Designing a minibinder against a phage tail protein

The target is a phage tail protein from a Pseudomonadota bacterium, possibly just one domain of it. The binding site centers on a helix near the start of its chain and a strand near the end.

Target sequence: MIYRNFYKTISDGTIDLDSDTIKVMLCDGSYVPDISHEFKSHITGEVTGTGYTAGGATLANKSIVLDGNESKFDADDVIWGGSTLTARFAVMYASTGVDATSPLIGVWDFGSDKSTNNSAFELTWSSTGILRFKAAA

The starting design is a 76-residue minibinder: QAPIWDDETLNMNNRFKYFLNAAAAAKEGETVEAEYEDITYTFEWLSDDRVKVTSSEGDIYYLYQEDNTIYLEKEA

Co-folded model of the target and the binder:
Amino acid sequence: MIYRNFYKTISDGTIDLDSDTIKVMLCDGSYVPDISHEFKSHITGEVTGTGYTAGGATLANKSIVLDGNESKFDADDVIWGGSTLTARFAVMYASTGVDATSPLIGVWDFGSDKSTNNSAFELTWSSTGILRFKAAA
Amino acid sequence: QAPIWDDETLNMNNRFKYFLNAAAAAKEGETVEAEYEDITYTFEWLSDDRVKVTSSEGDIYYLYQEDNTIYLEKEA
């Protein structure tokens, strides 16, 4: 699910997906995804555990590629090594260093709780990319 | 450096960006009018994730999301 406010922030240049600091945090099942949420400060249920730092991980090797009438945003997969945690959702946002001004991008539902016990928690992006923008002619 | 900003895609991406921006200004249950390239567009949220865009020339578009994709789709 893509947050509604992302329509504004991607279109007015508030977020530059490939040059800004983009982070992914993990949340447990107590978070209720809400499309009207706008900033990181609106997010609840961030996980705690060994191998996880509050605020989550920064995306590496981000790219935007044009493929016909589609734009694809992609990056490296995210790994929390040596982790002990349980997560249900991944929440992506642009980090300003201040939760109240860090705009939200999207939330991914794993469909069930995913747990690690001193092991790698891996967030593997779809082969079609993290985000796509598609216009029909 | 991103391909989305090059000249070949600029007009398509600029229209898409313009529609996204104008749609975001509308609250649920409201409509917004915006002008792009001398055409007036009306933006109306039909649901949490679907926007109807109607032009002054009678064209209809839908702006919506499915999975990780934001679509802009023109109707006849």

All structures and verdicts on binding here come from prediction, and none has been measured.

In the starting model, the binder's fifth strand pairs with the target's last strand through backbone hydrogen bonds to target Arg132, Lys134 and Ala136. Side chains from the binder's helix and sheet gather around target Tyr7. Each trial changes the parent sequence, meaning the best design so far, and is judged against it. Residues belong to the binder unless identified as the target's.

Q: Phe16, on the helix, lies against target Phe133, Lys134 and Ala135. Gln65, on the fourth strand, touches target Ile2 and hydrogen-bonds to its backbone. What do F16E and Q65D do?

A: They are predicted to weaken binding, and the starting design remains the parent. The variant cannot be placed reliably on the target. Putting negative charges beside hydrophobic side chains is a plausible cost, though either change could be responsible.

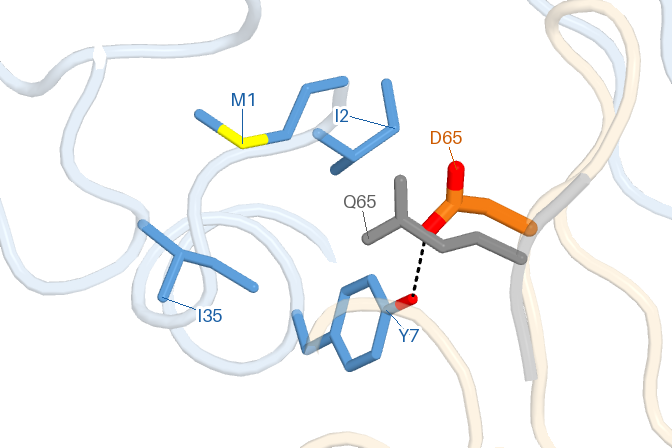
Q65D beside target Met1, Ile2, Tyr7 and Ile35, with the old side chain in gray, the new one in orange and target residues in blue. Only one of the repeated predictions is pictured each time, with dashes for its possible hydrogen bonds; a bond that most other predictions lack is treated as absent in the text.

Q: On the fifth strand, Thr69 rests on target Arg132, and Leu72 pairs its backbone with target Lys134 and Ala136. How do T69Q and L72K fare?

A: The variant is far inferior by the score, and its position on the target becomes uncertain. Lysine can make the same backbone bonds as leucine, but its charge near target Lys134 may disturb the pairing. Losing threonine, which favors strands, could also matter.

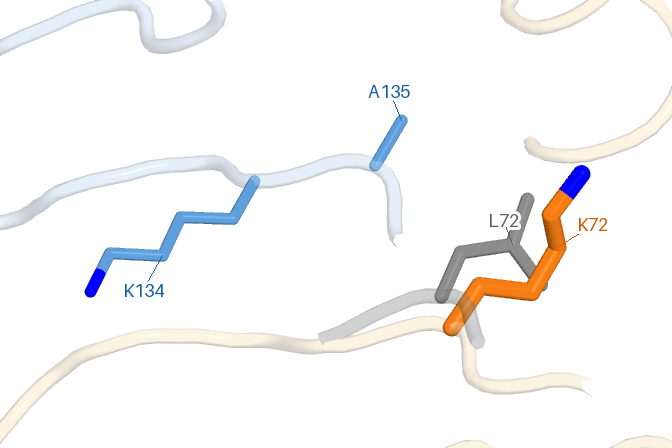
L72K with target Lys134 and Ala135.

Q: Pro3, in the opening loop, grazes target Ile64 and Leu66, Lys74 brushes target Ala136 and Ala137 from the fifth strand, and loop residue Asp67 has no lasting contact. What comes of P3Y, D67G and K74T?

A: The set is computed to be unfavorable. Tyr3 and Gly67 find no regular partner, and Thr74 only skims target Ala136. Contacts shift elsewhere too, with Ile70 leaving target Phe6, so the cause is hard to assign.

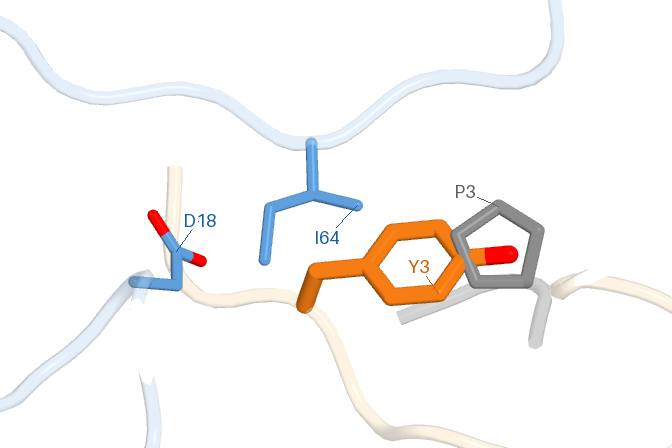
P3Y with target Asp18 and Ile64, the parent overlaid on the variant's pose.

Q: What if P3V alone replaces that proline, with its light touch on target Ile64 and Leu66?

A: The change is predicted to weaken binding. Val3 makes no consistent contact. Since both replacements lose the same light touch, proline's rigid ring may help shape this loop.

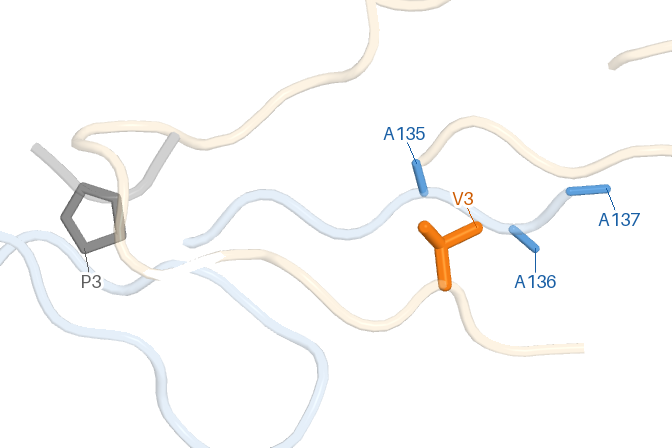
P3V with target Ala135, Ala136 and Ala137, the parent overlaid on the variant's pose.

Q: Asn68, in the loop before the fifth strand, touches target Ile130 and hydrogen-bonds to the backbone of target Gly129 and Ile130. Its own backbone pairs with target Arg132. What does N68W do?

A: It is predicted to strengthen binding, and the variant becomes the parent sequence. Trp68 keeps the backbone pairing and lays its ring against target Ile2, Gly106, Val107 and Trp108. Covering this largely hydrophobic patch probably repays the loss of asparagine's hydrogen bonds, for which water can compete.

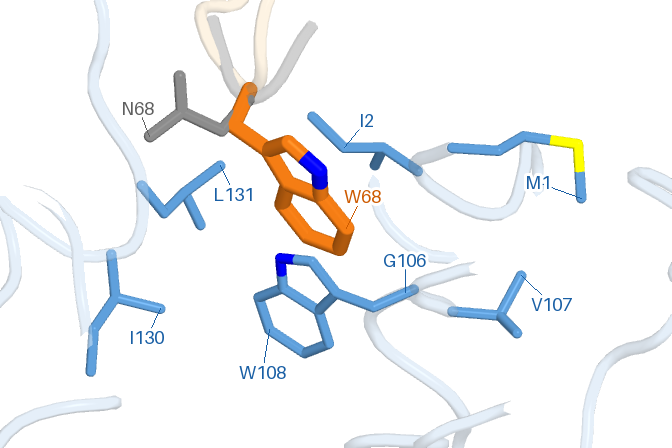
N68W among target Met1, Ile2, Gly106, Val107, Trp108, Ile130 and Leu131.

Q: In the opening loop, Leu10 just reaches target Ile64 and Ser71, while Asn13 has no regular partner. What happens when L10N and N13L swap them?

A: The swap is superior by the score and is carried forward. Asn10 makes no lasting contact, but Leu13 settles against target Leu66 and Asn69. Among other shifts, Ile4 gains a backbone hydrogen bond to target Ser71, and Trp5 moves from target Ser11 to Phe133. The benefit may come from a rearranged loop, and neither change can claim it alone.

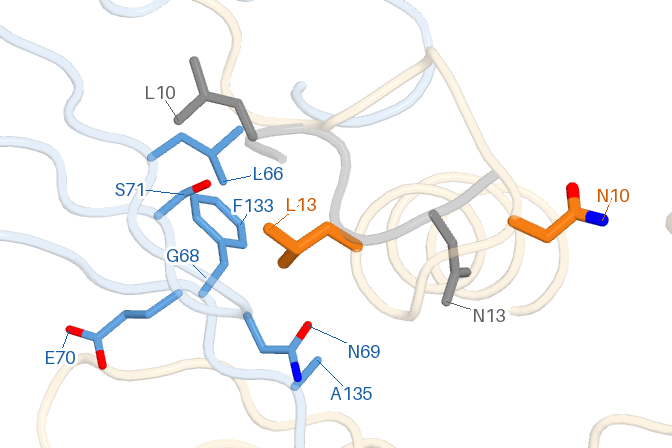
N13L and L10N with target Leu66, Gly68, Asn69, Glu70, Ser71, Phe133 and Ala135.

Q: Leu13 now sits on target Leu66 and Asn69, and Asn21, on the helix, hydrogen-bonds to target Ser11. How do L13N and N21R compare with the parent?

A: They are computed to be unfavorable. Asn13 gives up the leucine's contacts, and Arg21 only brushes target Tyr7, Ser11 and Asp12, without the hydrogen bonding. Either loss could explain the result.

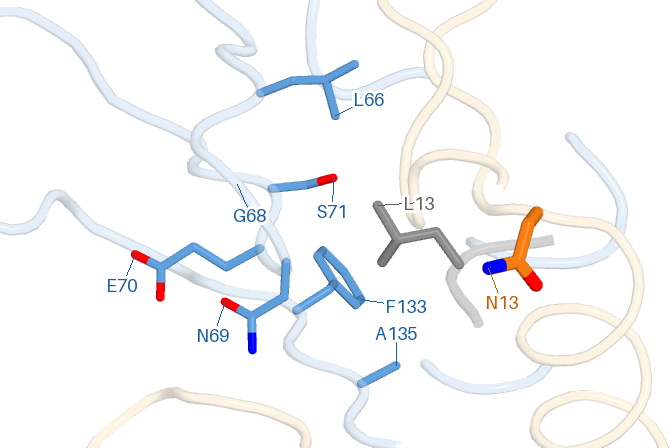
L13N with target Leu66, Gly68, Asn69, Glu70, Ser71, Phe133 and Ala135.

Q: Arg15, also on the helix, does not engage the target. What if R15E accompanies N21R, again replacing the asparagine bonded to target Ser11?

A: This pair is inferior by the score. Glu15 finds no partner, Arg21 again makes only glancing contact, and Leu13 slips off target Asn69. The shared change suggests that a long arginine fits poorly here, although neither trial isolates it.

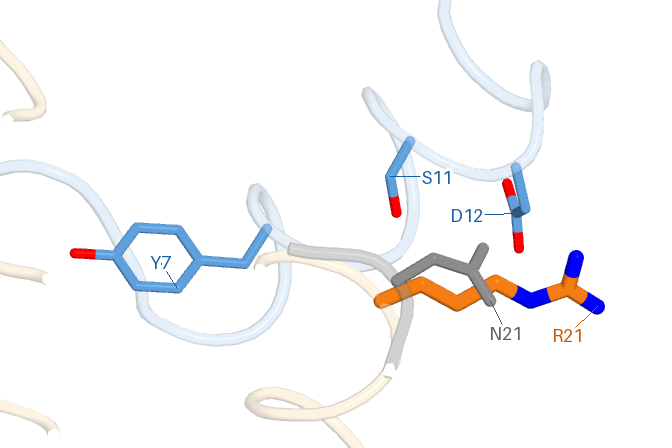
N21R beside target Tyr7, Ser11 and Asp12.

Q: Asp67 has no stable contact, whereas Leu72 pairs with the backbone of target Lys134 and Ala136. What is the effect of D67E and L72E?

A: They are predicted to weaken binding greatly, and no dependable model of the complex emerges. D67E is chemically mild, so suspicion falls on position 72. Charges of both signs there have now accompanied large setbacks, which suggests a need for a hydrophobic side chain.

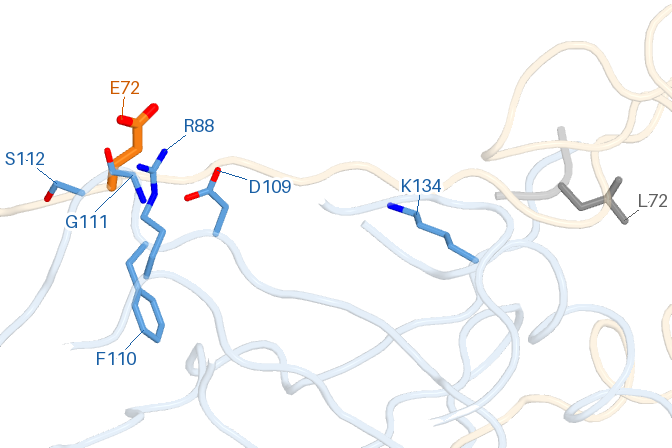
L72E with target Arg88, Asp109, Phe110, Gly111, Ser112 and Lys134, the variant overlaid on the parent's pose.

Q: Leu13 touches target Leu66 and Asn69. Neither Ala26, in the loop after the helix, nor Ala34, on the first strand, holds a contact. What do L13N, A26L and A34K do together?

A: They are computed to be favorable, and all three enter the parent sequence. None of the new residues contacts the target consistently. Gln1 gains a hydrogen bond to target Asn69, and Ile4 leaves target Ile10, Ile64 and Ser71 for target Asn69 and Lys134. Leu13 is evidently dispensable in this setting, but the contacts do not reveal which change helps.

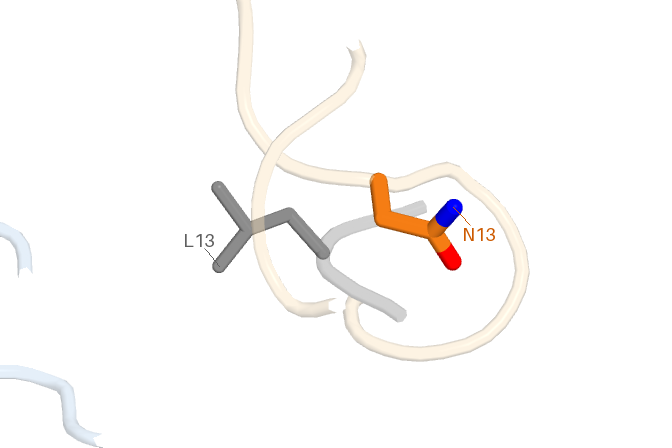
L13N, with the parent overlaid on the variant's pose and no target residue near enough to draw.

Q: In this parent, Asn21 only skims target Tyr7, Lys8, Ser11 and Asp12. How does N21D fare?

A: By the score, it is inferior. Asp21 still grazes the target helix, but Leu20 loses target Ser11, and both Gln1 and Ile4 lose target Asn69. Aspartate is nearly the same shape as asparagine, so repulsion from target Asp12 is a reasonable explanation.

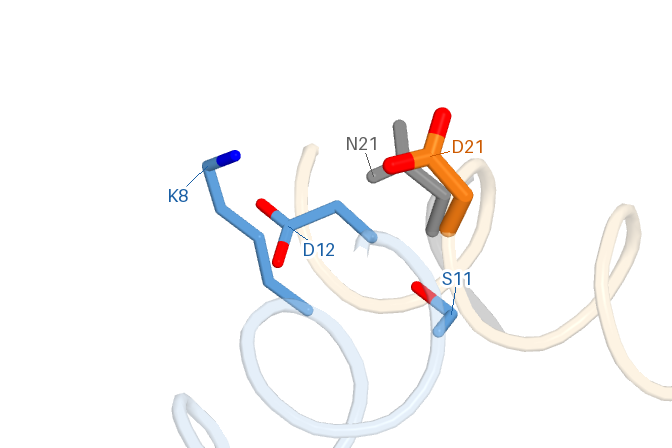
N21D beside target Lys8, Ser11 and Asp12.

Q: Asp7, in the opening loop, has no regular contact, and Asp49, in another loop, lightly touches target Ile35. What follows from D7E and D49E?

A: The pair is predicted to strengthen binding and is kept. Glu7 now just reaches target Leu66, and Glu49 brushes target Arg4 as well as Ile35. Glutamate carries the same charge on a longer arm, which may bring it nearer that arginine, but such faint contacts do not settle the cause.

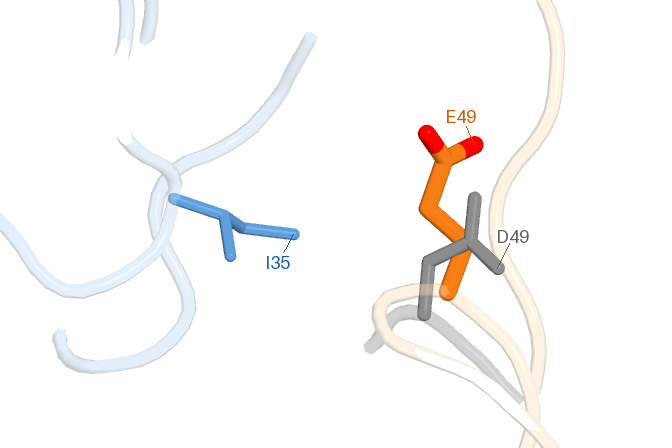
D49E beside target Ile35.

Q: Ala24, on the helix, nestles against target Tyr7 and Lys8. Glu7 grazes target Leu66, and Leu26 now grazes target Arg4. What about E7G, A24L and L26A?

A: The combination is computed to be strongly unfavorable. Gly7 and Ala26 lose their light contacts, while Leu24 meets target Arg4, Asn5 and Lys8 but not Tyr7. Ile4 also leaves target Lys134 and Ala135. Leucine may crowd the two helices, and glycine may loosen the loop.

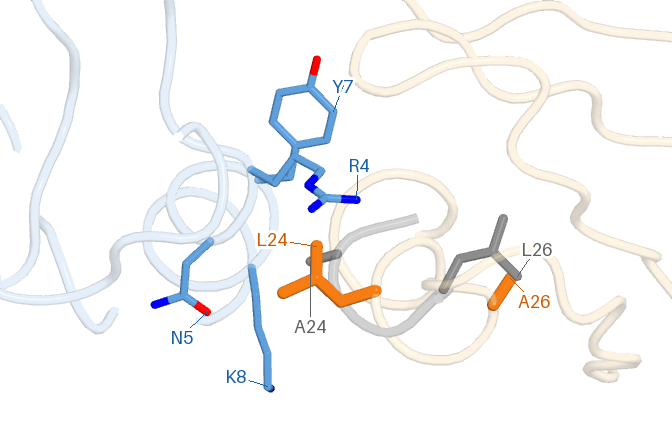
A24L and L26A with target Arg4, Asn5, Tyr7 and Lys8.

Q: What does A24F do by itself, at the same alanine facing target Tyr7 and Lys8?

A: It is predicted to weaken binding. Phe24 touches target Arg4, Asn5 and Lys8 and adds a backbone hydrogen bond to that arginine. Like leucine, however, it misses target Tyr7, which also loses its contact with Leu63 and its hydrogen bond with Gln65. Bulk here seems to buy local contacts at the expense of the fit around the tyrosine.

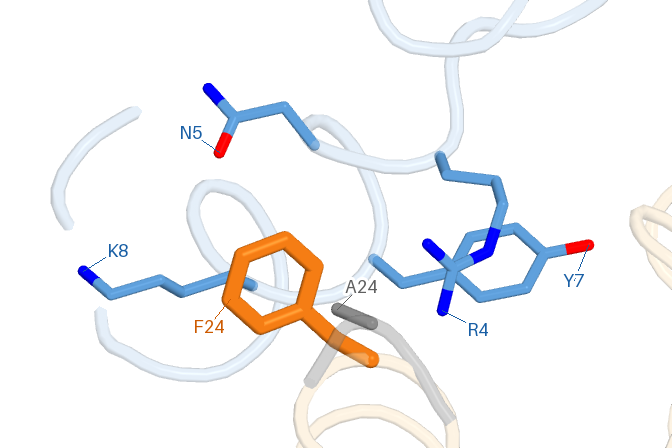
A24F with target Arg4, Asn5, Tyr7 and Lys8.

Q: Trp45, on the second strand, lies against target Arg4, and Asn21 skims the target helix. How do N21D and W45Y perform?

A: They are far inferior by the score. Asp21 stays in faint contact, Tyr45 hardly reaches target Arg4, Leu20 loses target Ser11 and Leu63 loses target Tyr7. N21D alone costs less in an earlier parent, so the smaller ring probably adds to the damage by offering the arginine less surface.

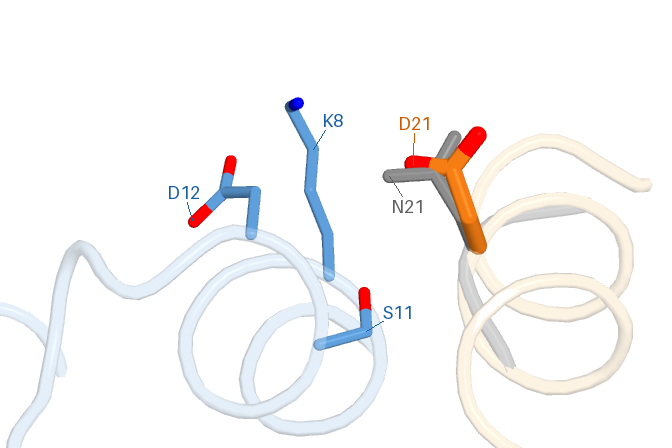
N21D, here paired with W45Y, beside target Lys8, Ser11 and Asp12.

Q: Ile4 rests on target Phe133, Lys134 and Ala135. Loop residue Asp48 touches target Ile35 and makes a backbone hydrogen bond to target Arg4, while Trp68 covers the patch around target Val107. What happens with I4Y, D48E and W68N?

A: Binding is predicted to weaken sharply. Glu48 keeps the same contacts, but Tyr4 moves to target Asn69, and Asn68 returns to target Gly129 and Ile130. Uncovering the hydrophobic patch is a likely cost, given the result for N68W alone, though the other changes may contribute.

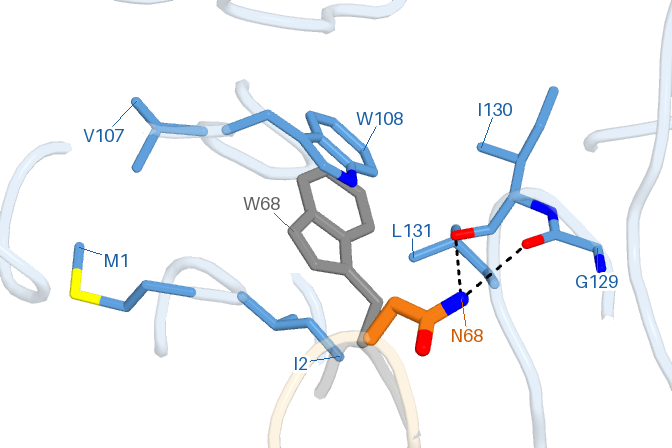
W68N among target Met1, Ile2, Val107, Trp108, Gly129, Ile130 and Leu131.

Q: Gln1 hydrogen-bonds to target Asn69, and Leu20, on the helix, presses against target Tyr7 and Ser11. What do Q1N and L20I bring?

A: They are computed to be highly unfavorable. The shorter Asn1 loses the hydrogen bond and lies against target Ala137, while Ile20 keeps leucine's partners. Isoleucine branches close to the backbone and may suit the helix less well, but the contacts do not fully explain so large a drop.

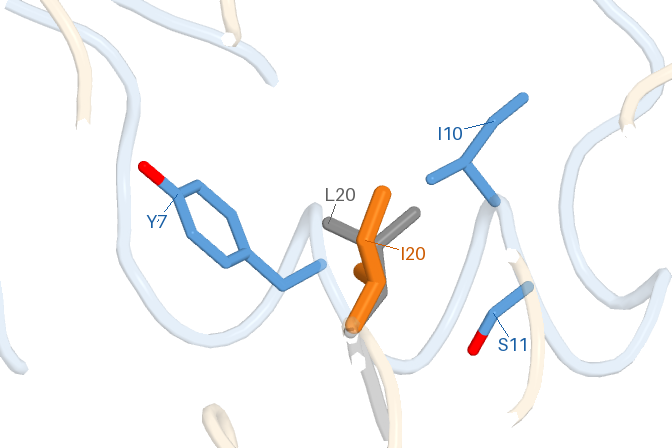
L20I beside target Tyr7, Ile10 and Ser11.

Q: Asp48 contacts target Arg4 and Ile35, and Gln65 hydrogen-bonds to target Tyr7 and the backbone of target Ile2. What is the result of D48L and Q65L?

A: The variant is much inferior by the score. Leu48 keeps the same contacts but removes a negative charge near target Arg4. Leu65 touches target Ile2 and Tyr7 without hydrogen-bonding to either, and both Trp68 and Ile70 lose target Ile2. Polar groups may be needed at one or both positions.

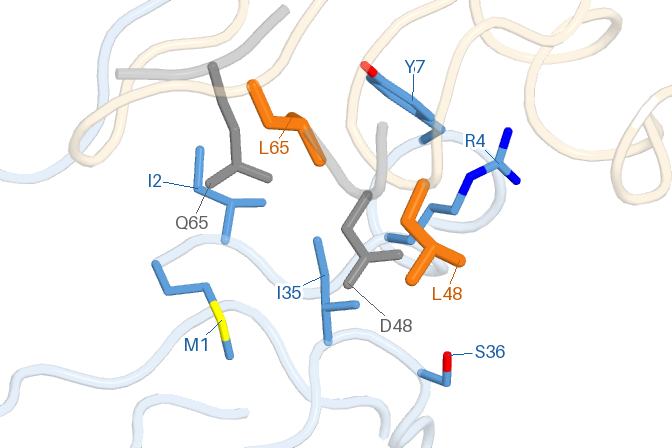
Q65L and D48L with target Met1, Ile2, Arg4, Tyr7, Ile35 and Ser36.

The best design overall is the one produced by D7E and D49E: QAPIWDEETNNMNNRFKYFLNAAAALKEGETVEKEYEDITYTFEWLSDERVKVTSSEGDIYYLYQEDWTIYLEKEA

It differs from the start by D7E, L10N, A26L, A34K, D49E and N68W, with position 13 back at asparagine. It is far superior to the starting design by the score, and its interface is predicted with confidence.

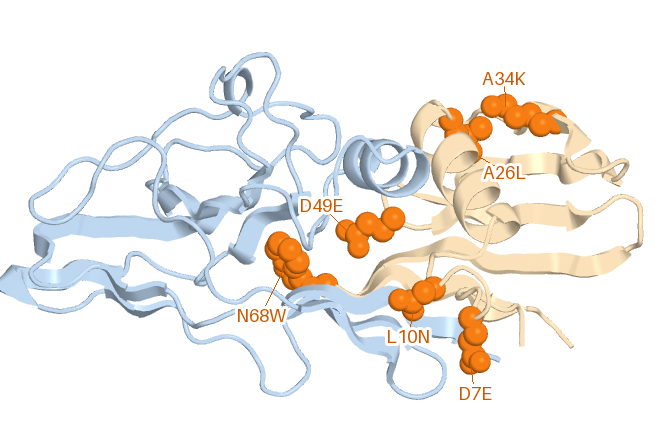
The final complex, with the target in pale blue, the binder in pale orange and side chains that differ from the start as orange spheres.

For this target, the predictions favor a binder that pairs its backbone with target Arg132, Lys134 and Ala136 and sets hydrophobic side chains along that seam. Tryptophan at 68 has the clearest support, covering target Ile2, Gly106, Val107, Trp108 and Leu131. Ile70 bridges the target's helix and strand, though no trial varies it. Leucine appears to suit position 72, and phenylalanine at 16 meets target Phe133.

Along the target helix, the predictions favor a close fit around target Tyr7, with a small alanine at 24 and a neutral asparagine at 21. Trials with combined changes also point to leucine at 20, a hydrogen-bonding glutamine at 65 and a broad tryptophan ring at 45 against target Arg4, with acidic residues nearby at 48 and 49. The opening loop adds contacts through Gln1, Ile4 and Trp5 and does best with Pro3 retained, but its placement varies between models.

The predictions argue against bulk at 24 and charge at 21 and, less directly, against charge at 16, 65 or 72 and the loss of hydrogen bonding at 65. A new contact is expected to help most when it leaves the strand pairing and the fit around target Tyr7 intact.